Side-chain replacements in a minibinder directed at an Lrp/AsnC family regulator

The surface covered by the binder consisted of a helix, a neighbouring strand and the loops around them, and offered hydrophobic side chains, polar groups and an exposed edge of backbone. It belonged to an Lrp/AsnC family transcriptional regulator from Actinomycetes, of which the sequence below may represent a single domain. The 92-residue minibinder met this surface with several strands, their connecting loops and its second helix.

Target sequence: MRKPLDPVDKEIVRLLVTHGRISHQELAQRVHVSRPAVHERVKRLEQDGVIRGYRAVIDWSAIDLGLCAFVSVQADHDLLGTLADRLFGLTTNEARVEECHRVTGQWCALLKVRTASPVALQQLLDDILTIEGVDAVVTTIVLSSSEAVSRASPG

Starting binder sequence: HDPNEVIAYHLTYDAKTDTIRVFRLRFNRKTGETSAEEVKVKNDDEAEELAEELIDGAAPSEKEAAKRAVEHLRRFKSRGIDGSIIIHQSVN

Predicted starting complex, target first:
């Protein structure tokens, strides 16, 4: 059973969202508890699934996946239980399905994808459309992205 | 004459308006820079003519993929469902 987050837990999480490499010592200073208490809280937040992991925020063009797109997928009702797994399974060296969301409205799923080129993107779209029960895809090409805060902030 | 520049066409069928819109994409495979401009077409026939020209000009290794993309676009339109395709403009 997951314990509710207290104000200190929430502040730790908030700081980690913007400063993923912040030390437990600096967390402790900012939230005014001891370093061992921060360590215990962070460990619990990870064990309880409040913190589900850590990852780098990268320039995707540096690894040759510089074309970003959102893909809306319309599929038969019967497919909905397995669609996300099938879509993630389409990832290749040239096209990565980064995110898959079940959404309201006329589409069943919204994907965020990272691909090497328009050719790689079209191949991914072909692969999606080959899934039995997928009716259509609508693609929105990302021309640029802006992030909320601390993209250039020191940690 | 940037060797890293890739040009492709994004054709989107909107079932509610029964129209195809066309965008020319410019993508730099080295920097990730991406831009687009809408290509004004008079009607869906003109959009499909552009698509056929892209098939005709495609490198041999890309012709089947381009044909499949155009078949998808035609299917979206004939069935009245939203859909998009992307066709690479081959460099000779």
């Amino acid at each position: 059973m997951r314990k509710p987050l207290d104000p200190v837990d929430k502040e730790i999480v908030r700081l980690l969202v913007t400063h993923g490499r912040i030390s437990h010592q600096e967390l402790a200073q900012r939230v005014h508890v001891s370093r061992p208490a921060v360590h215990e809280r962070v460990k619990r937040l990870e064990q309880d699934g409040v913190i589900r992991g850590y990852r780098a925020v990268i320039d995707w063009s540096a690894i040759d996946l510089g074309l970003c797109a959102f893909v809306s997928v319309q599929a038969d009702h019967d497919l909905l239980g397995t669609l996300a797994d099938r879509l993630f399974g389409l990832t290749t060296n040239e096209a990565r399905v980064e995110e898959c969301h079940r959404v309201t409205g006329q589409w069943c799923a919204l994907l965020k994808v990272r691909t090497a080129s328009p050719v790689a993107l079209q191949q991914l779209l072909d692969d999606i459309l080959t899934i039995e029960g997928v009716d259509a895809v609508v693609t929105t090409i990302v021309l640029s992205s802006s992030e909320a805060v601390s993209r250039a902030s020191p940690g | 004459h940037d060797p890293n520049e890739v040009i492709a066409y994004h054709l989107t069928y909107d079932a509610k308006t029964d129209t195809i819109r066309v965008f020319r994409l410019r993508f730099n495979r080295k920097t990730g820079e991406t831009s687009a401009e809408e290509v004004k077409v008079k009607n869906d026939d003109e959009a499909e003519e552009l698509a056929e020209e892209l098939i005709d000009g495609a490198a041999p290794s890309e012709k089947e993929a381009a044909k499949r993309a155009v078949e998808h676009l035609r299917r979206f339109k004939s069935r009245g469902i939203d859909g998009s395709i992307i066709i690479h403009q081959s460099v000779n």

All structures and effects on binding were computed from models of the complex, and none was measured. Each candidate was built from and compared with the baseline, meaning the best design up to that point. All replacements were made in the binder.

The first candidate carried Ile86Leu, in the binder's fourth strand. Ile86 had rested against target Leu121 and Leu125, with its backbone hydrogen-bonded to target Gln122. Per the model, the replacement probably left recognition of the target intact, and the baseline was unchanged. Leucine kept Leu121 and the hydrogen bond but exchanged Leu125 for Pro118. Elsewhere, binder Arg79 formed a salt bridge with target Asp135, and the backbone of binder His88 bonded to Gln122. The hydrophobic patch appeared to accept either isomer.

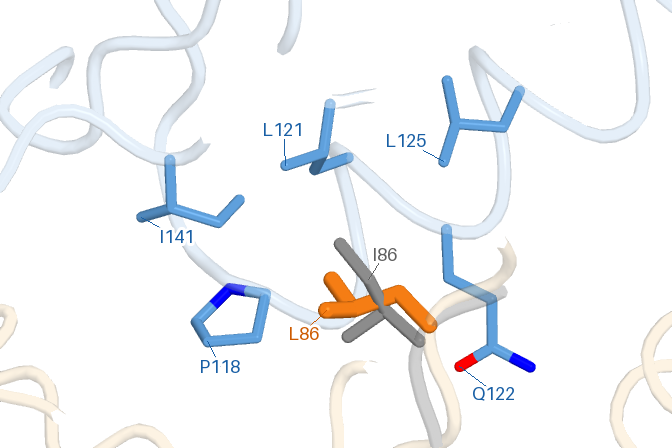
Ile86Leu near target Pro118, Leu121, Gln122 and Leu125, with the old side chain in gray, the new one in orange and target residues in blue. Each close-up shows one of several predicted models, with close polar atoms joined by dashes; the description keeps to bonds found in a majority of the models.

The next candidate combined Phe76Tyr/Ile86Leu. Phe76, in the second helix, had contacted target Leu129 and Ala136, while Ile86 lay as described above. This pair was predicted to help binding and became the baseline. Leu86 made the same contacts as it had alone, Tyr76 retained only Ala136, and binder Ile81 lost its hold on Ala136. Since Ile86Leu alone had been neutral, the gain presumably came from the tyrosine, by itself or together with the leucine. The contacts did not explain it.

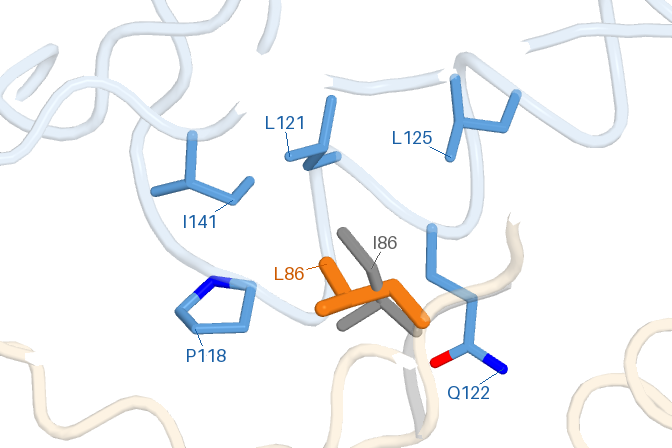
Ile86Leu in the Phe76Tyr/Ile86Leu candidate, with target Pro118, Leu121, Gln122 and Leu125.

Ala8Asn/Ser84Asp altered two strands. Ala8, in the first, had sat against target Pro118. Ser84, in the fourth, had paired its backbone with that of target Val137 and also hydrogen-bonded to the backbone of Thr139. As far as predicted binding went, the combination was severely detrimental. The binder could no longer be placed reliably on the target. Asparagine may have crowded Pro118, or aspartate may have brought an unpaired charge to the strand edge, but the two effects could not be separated.

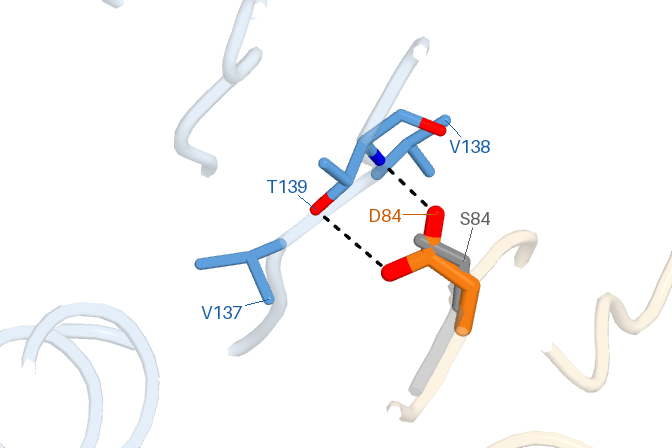
Ser84Asp beside target Val137, Val138 and Thr139.

In Gly32Tyr/Leu86Lys, the glycine of the third strand had only grazed target Ser61 and Gly66, whereas Leu86 had contacted Pro118 and Leu121 and bonded to Gln122 through its backbone. With both replacements in place, modelled binding fell sharply, and no dependable arrangement of the complex emerged. Burying a lysine charge in a hydrophobic patch would be costly, and a tyrosine ring might not fit where glycine had been. Either could have caused the loss.

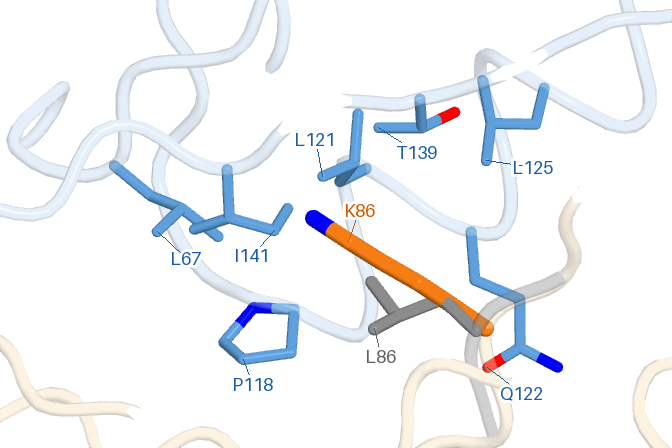
Leu86Lys, with the variant laid onto the earlier design's pose, near target Pro118, Leu121, Gln122 and Leu125.

Arg68Asn/His88Phe changed a second-helix arginine that had formed a salt bridge with target Asp126 and a fourth-strand histidine that had leaned on target Val119. The variant's computed affinity appeared far lower than that of the baseline. Phe88 still met Val119, but Asn68 made no lasting contact with the target. A short, neutral side chain could not replace the ion pair, which probably contributed, although this candidate did not isolate either change.

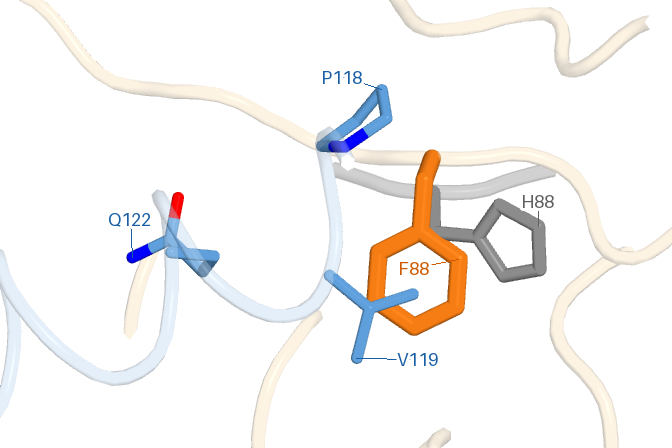
His88Phe near target Pro118, Val119 and Gln122.

Ala8Pro changed only the first-strand alanine that lay against target Pro118. Its affinity was estimated to be far below that of the baseline, and the position of the binder became uncertain. Proline lacks a backbone amide hydrogen and restricts the chain's geometry, so it may have distorted the strand that faced Pro118.

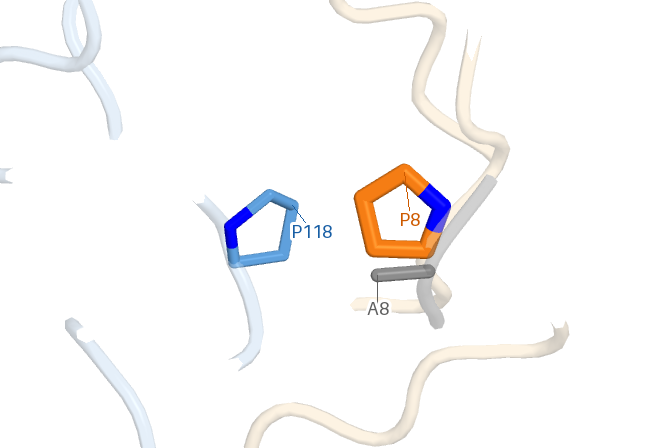
Ala8Pro opposite target Pro118.

Asp82Leu replaced a loop residue that had been in contact with target Trp107. According to the model, recognition of the target was probably unaffected, and the baseline was retained. Leucine kept Trp107 and also reached Val138, while a backbone hydrogen bond from binder Ala65 to target Gln122 disappeared. The loop position seemed to tolerate either a charged or a hydrophobic side chain, with no net return on the added contact.

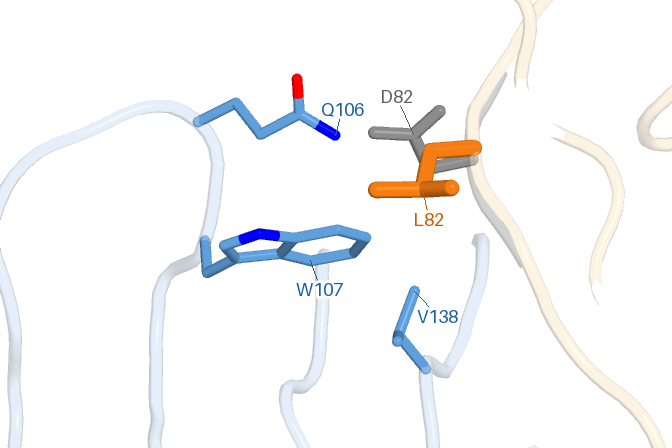
Asp82Leu with target Gln106, Trp107 and Val138.

Ser35Lys/Arg68Gln paired a third-strand position that had just brushed target Leu143 with the arginine bridging to Asp126. Together, these replacements were predicted to hurt binding. Lys35 remained marginal to the interface, and Gln68 found no stable partner on the target. Both candidates lacking Arg68 had now lost the salt bridge and fared worse. This suggested a preference for a positive charge opposite Asp126, though each had carried a second replacement.

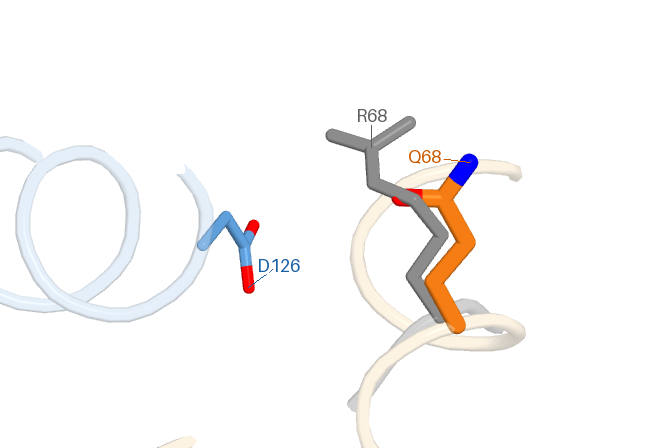
Arg68Gln opposite target Asp126.

Thr34Val/Ser35Thr altered adjacent residues of the third strand, where Thr34 had rested on target Leu143 and Ser35 had lain at its fringe. In terms of modelled binding, the pair was detrimental. Val34 still contacted Leu143 and Thr35 still only skimmed it, so the contacts offered no explanation and did not point to either residue.

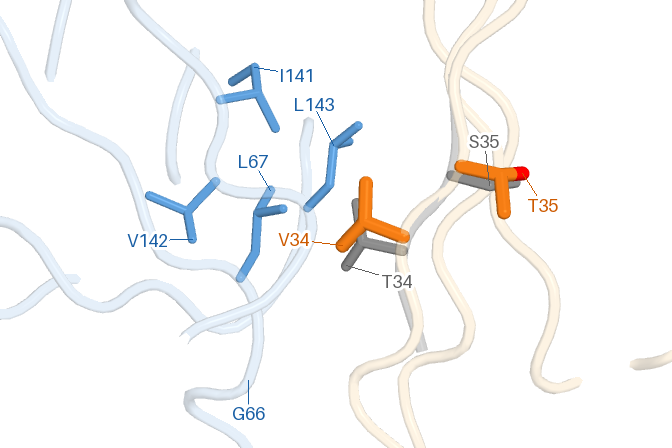
Thr34Val/Ser35Thr near target Leu67, Ile141, Val142 and Leu143.

Thr34Val was then examined alone, again replacing the threonine that met target Leu143. With valine in place, predicted binding fell, even though the side chain kept Leu143 and added Leu67. This replacement was therefore enough to account for the preceding result. Valine resembles threonine in shape but lacks its hydroxyl, which may have mattered for solvation or for the binder's own structure. The contacts with the target did not reveal the cause.

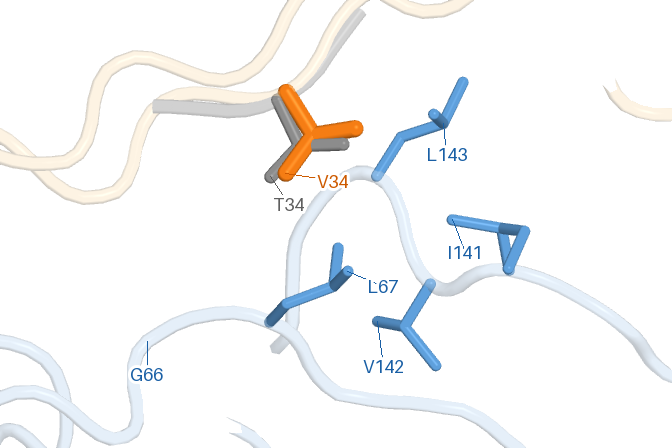
Thr34Val with target Leu67, Ile141 and Leu143.

His88Phe was likewise taken alone, at the histidine beside target Val119. Its modelled affinity seemed lower than that of the baseline, although the ring maintained the Val119 contact. Phenylalanine cannot hydrogen-bond through its side chain, so the site may have preferred some polarity despite the neighbouring valine. The loss was smaller than that of Arg68Asn/His88Phe, implying that removal of the arginine had added to the damage there.

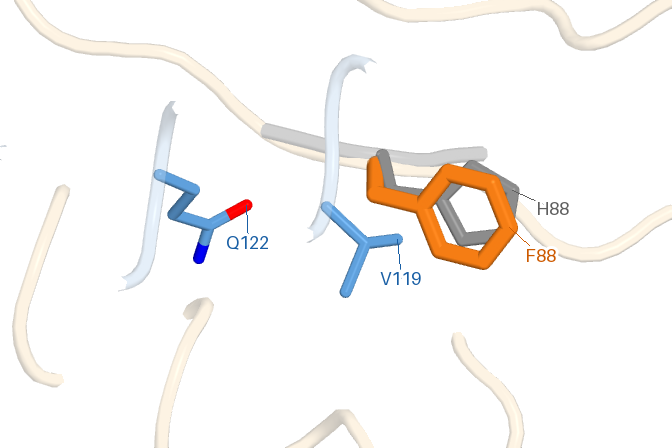
His88Phe beside target Val119 and Gln122.

Ser84Leu replaced the serine that had hydrogen-bonded to the backbones of target Val137 and Thr139. The estimated affinity was far lower than that of the baseline, and the model yielded no trustworthy placement of the binder. Leucine is bulkier and has no hydroxyl to offer the target backbone. Taken with the earlier candidate containing Asp84, this suggested that the close approach of the two strands required a small, neutral, hydrogen-bonding side chain.

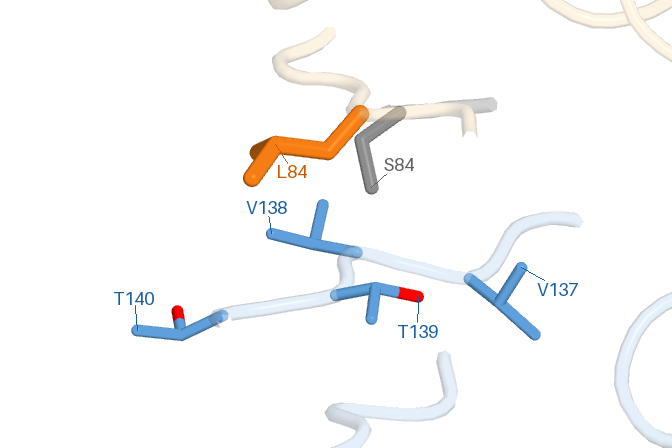
Ser84Leu along target Val137, Val138, Thr139 and Thr140.

Leu86Met returned to the leucine that contacted target Pro118 and Leu121 and bonded through its backbone to Gln122. Per the model, it probably impaired recognition of the target. Methionine kept Pro118 and reached Ile141, but lost both Leu121 and the hydrogen bond. Hydrophobicity alone was apparently insufficient, and the branched side chains of leucine and isoleucine may have seated the strand better than a longer, flexible one.

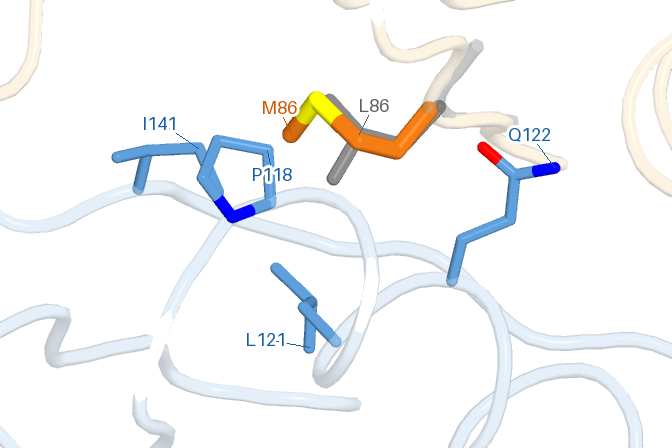
Leu86Met among target Pro118, Leu121, Gln122 and Ile141.

Ser35Thr was tested alone at the serine bordering target Leu143. This replacement was not predicted to change binding, and the baseline stood. Threonine remained just as peripheral, so its extra methyl group presumably had little to interact with. The result supported Thr34Val as the source of the loss when the two had been combined.

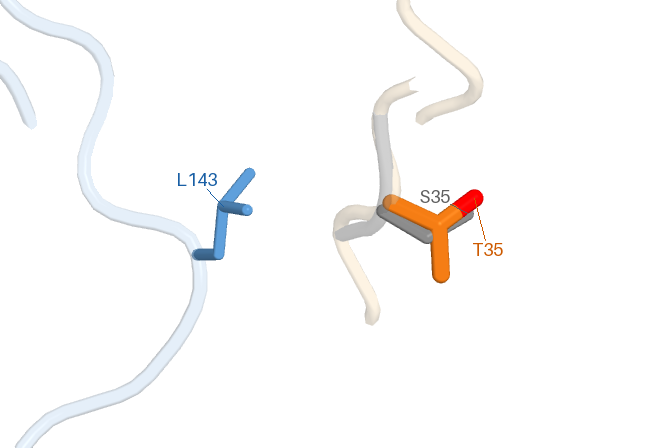
Ser35Thr near target Leu143.

His88Gln gave a different side chain to the fourth-strand position resting against target Val119. For predicted binding, it was strongly beneficial, and it was carried into the new baseline. Glutamine preserved the contact and added a hydrogen bond to the backbone of Val119. Binder His10 also gained a hydrogen bond to target Thr139, and binder Glu62 and Ala69 met Val119 and Gln122, respectively. The Ala65 backbone bond to Gln122 and the Leu86 contact with Pro118 were lost. A flexible amide probably reached a backbone group that histidine had not engaged and phenylalanine could not, with small adjustments across the interface.

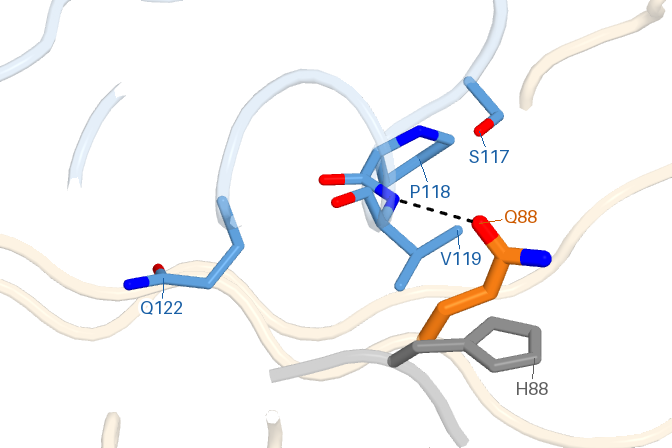
His88Gln with target Ser117, Pro118, Val119 and Gln122.

Ala65Leu enlarged a residue of the second helix that had no persistent contact with the target in the current baseline. With leucine in place, computed binding rose, and this candidate became the baseline. Leu65 lay against target Gln122, Gln123 and Asp126, while binder Ala36 lost contact with Leu143. The longer side chain probably filled space between the two helices, where it could rest on the aliphatic portions of these polar residues.

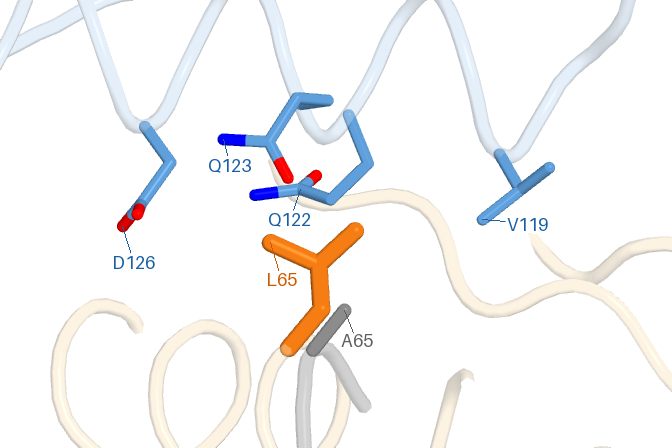
Ala65Leu facing target Val119, Gln122, Gln123 and Asp126.

Gly83Met introduced a side chain into the fourth strand, where glycine had only lightly approached target Val137 and Val138. Its predicted affinity appeared lower than that of the baseline, and it was not kept. Methionine reached target Leu129, binder Tyr76 contacted Asp135 and bonded to its backbone, and binder Ala36 regained Leu143. However, binder His10 lost a hydrogen bond to Thr139, Arg75 lost its bond to the Asp135 backbone, and Ser84 lost contact with Val138. The added bulk may have shifted the binder along the target strand, costing more than it supplied.

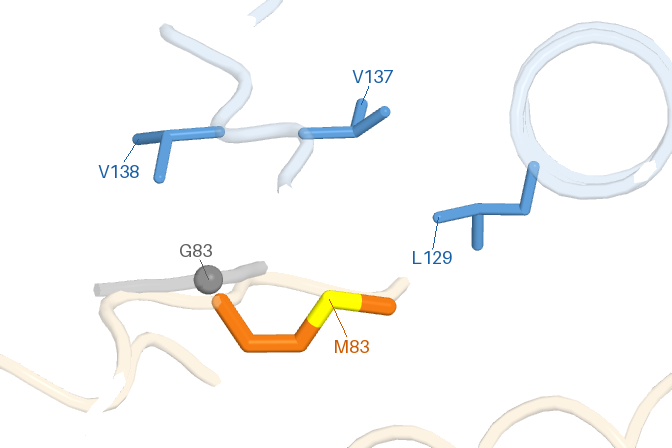
Gly83Met near target Leu129, Val137 and Val138.

The best design overall carried Ala65Leu/Phe76Tyr/Ile86Leu/His88Gln. Its interface was modelled with confidence, and it was predicted to bind far better than the starting design.

Final binder sequence: HDPNEVIAYHLTYDAKTDTIRVFRLRFNRKTGETSAEEVKVKNDDEAEELAEELIDGAAPSEKELAKRAVEHLRRYKSRGIDGSILIQQSVN

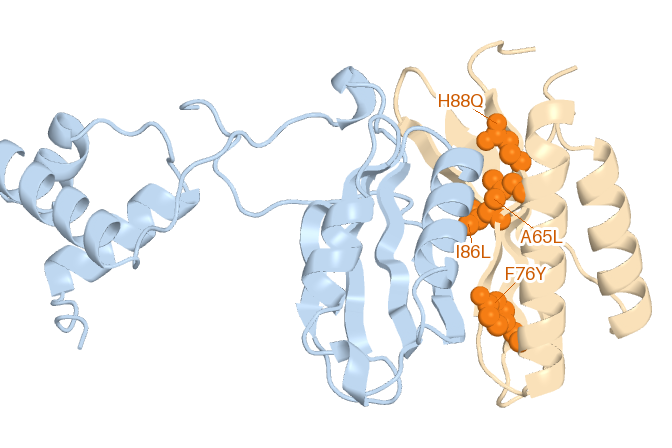
The final complex, with the target in pale blue, the binder in pale orange and the side chains that differ from the start as orange spheres.

For this target, the predictions favored an interface built around the binder's fourth strand and second helix. Along the strand, they favored small, polar Ser84 against the backbone of target Val137 and Thr139, with glycine before it, a branched aliphatic residue at position 86 against Leu121, and a flexible amide at position 88 to bond to the Val119 backbone. On the helix, they favored leucine at position 65 beside target Gln122, Gln123 and Asp126 and, less certainly, a positive charge at position 68 opposite Asp126 and tyrosine at position 76 by Ala136. Binder Ala8 against Pro118 and Thr34 against Leu143 were best left in place. Binder His10, Phe27, His72 and Arg75 also contacted the target but were never varied, while positions 35 and 82 each tolerated the single replacement tested there alone.

The predictions disfavored proline at position 8, valine at 34, added bulk at 83 or 84, methionine at 86 and phenylalanine at 88. Charges at 84 and 86 were suspect, although they were tested only in combinations. Added hydrophobic contact was not reliably rewarded, and it was favored mainly where it filled unused space and left the surrounding hydrogen bonds intact.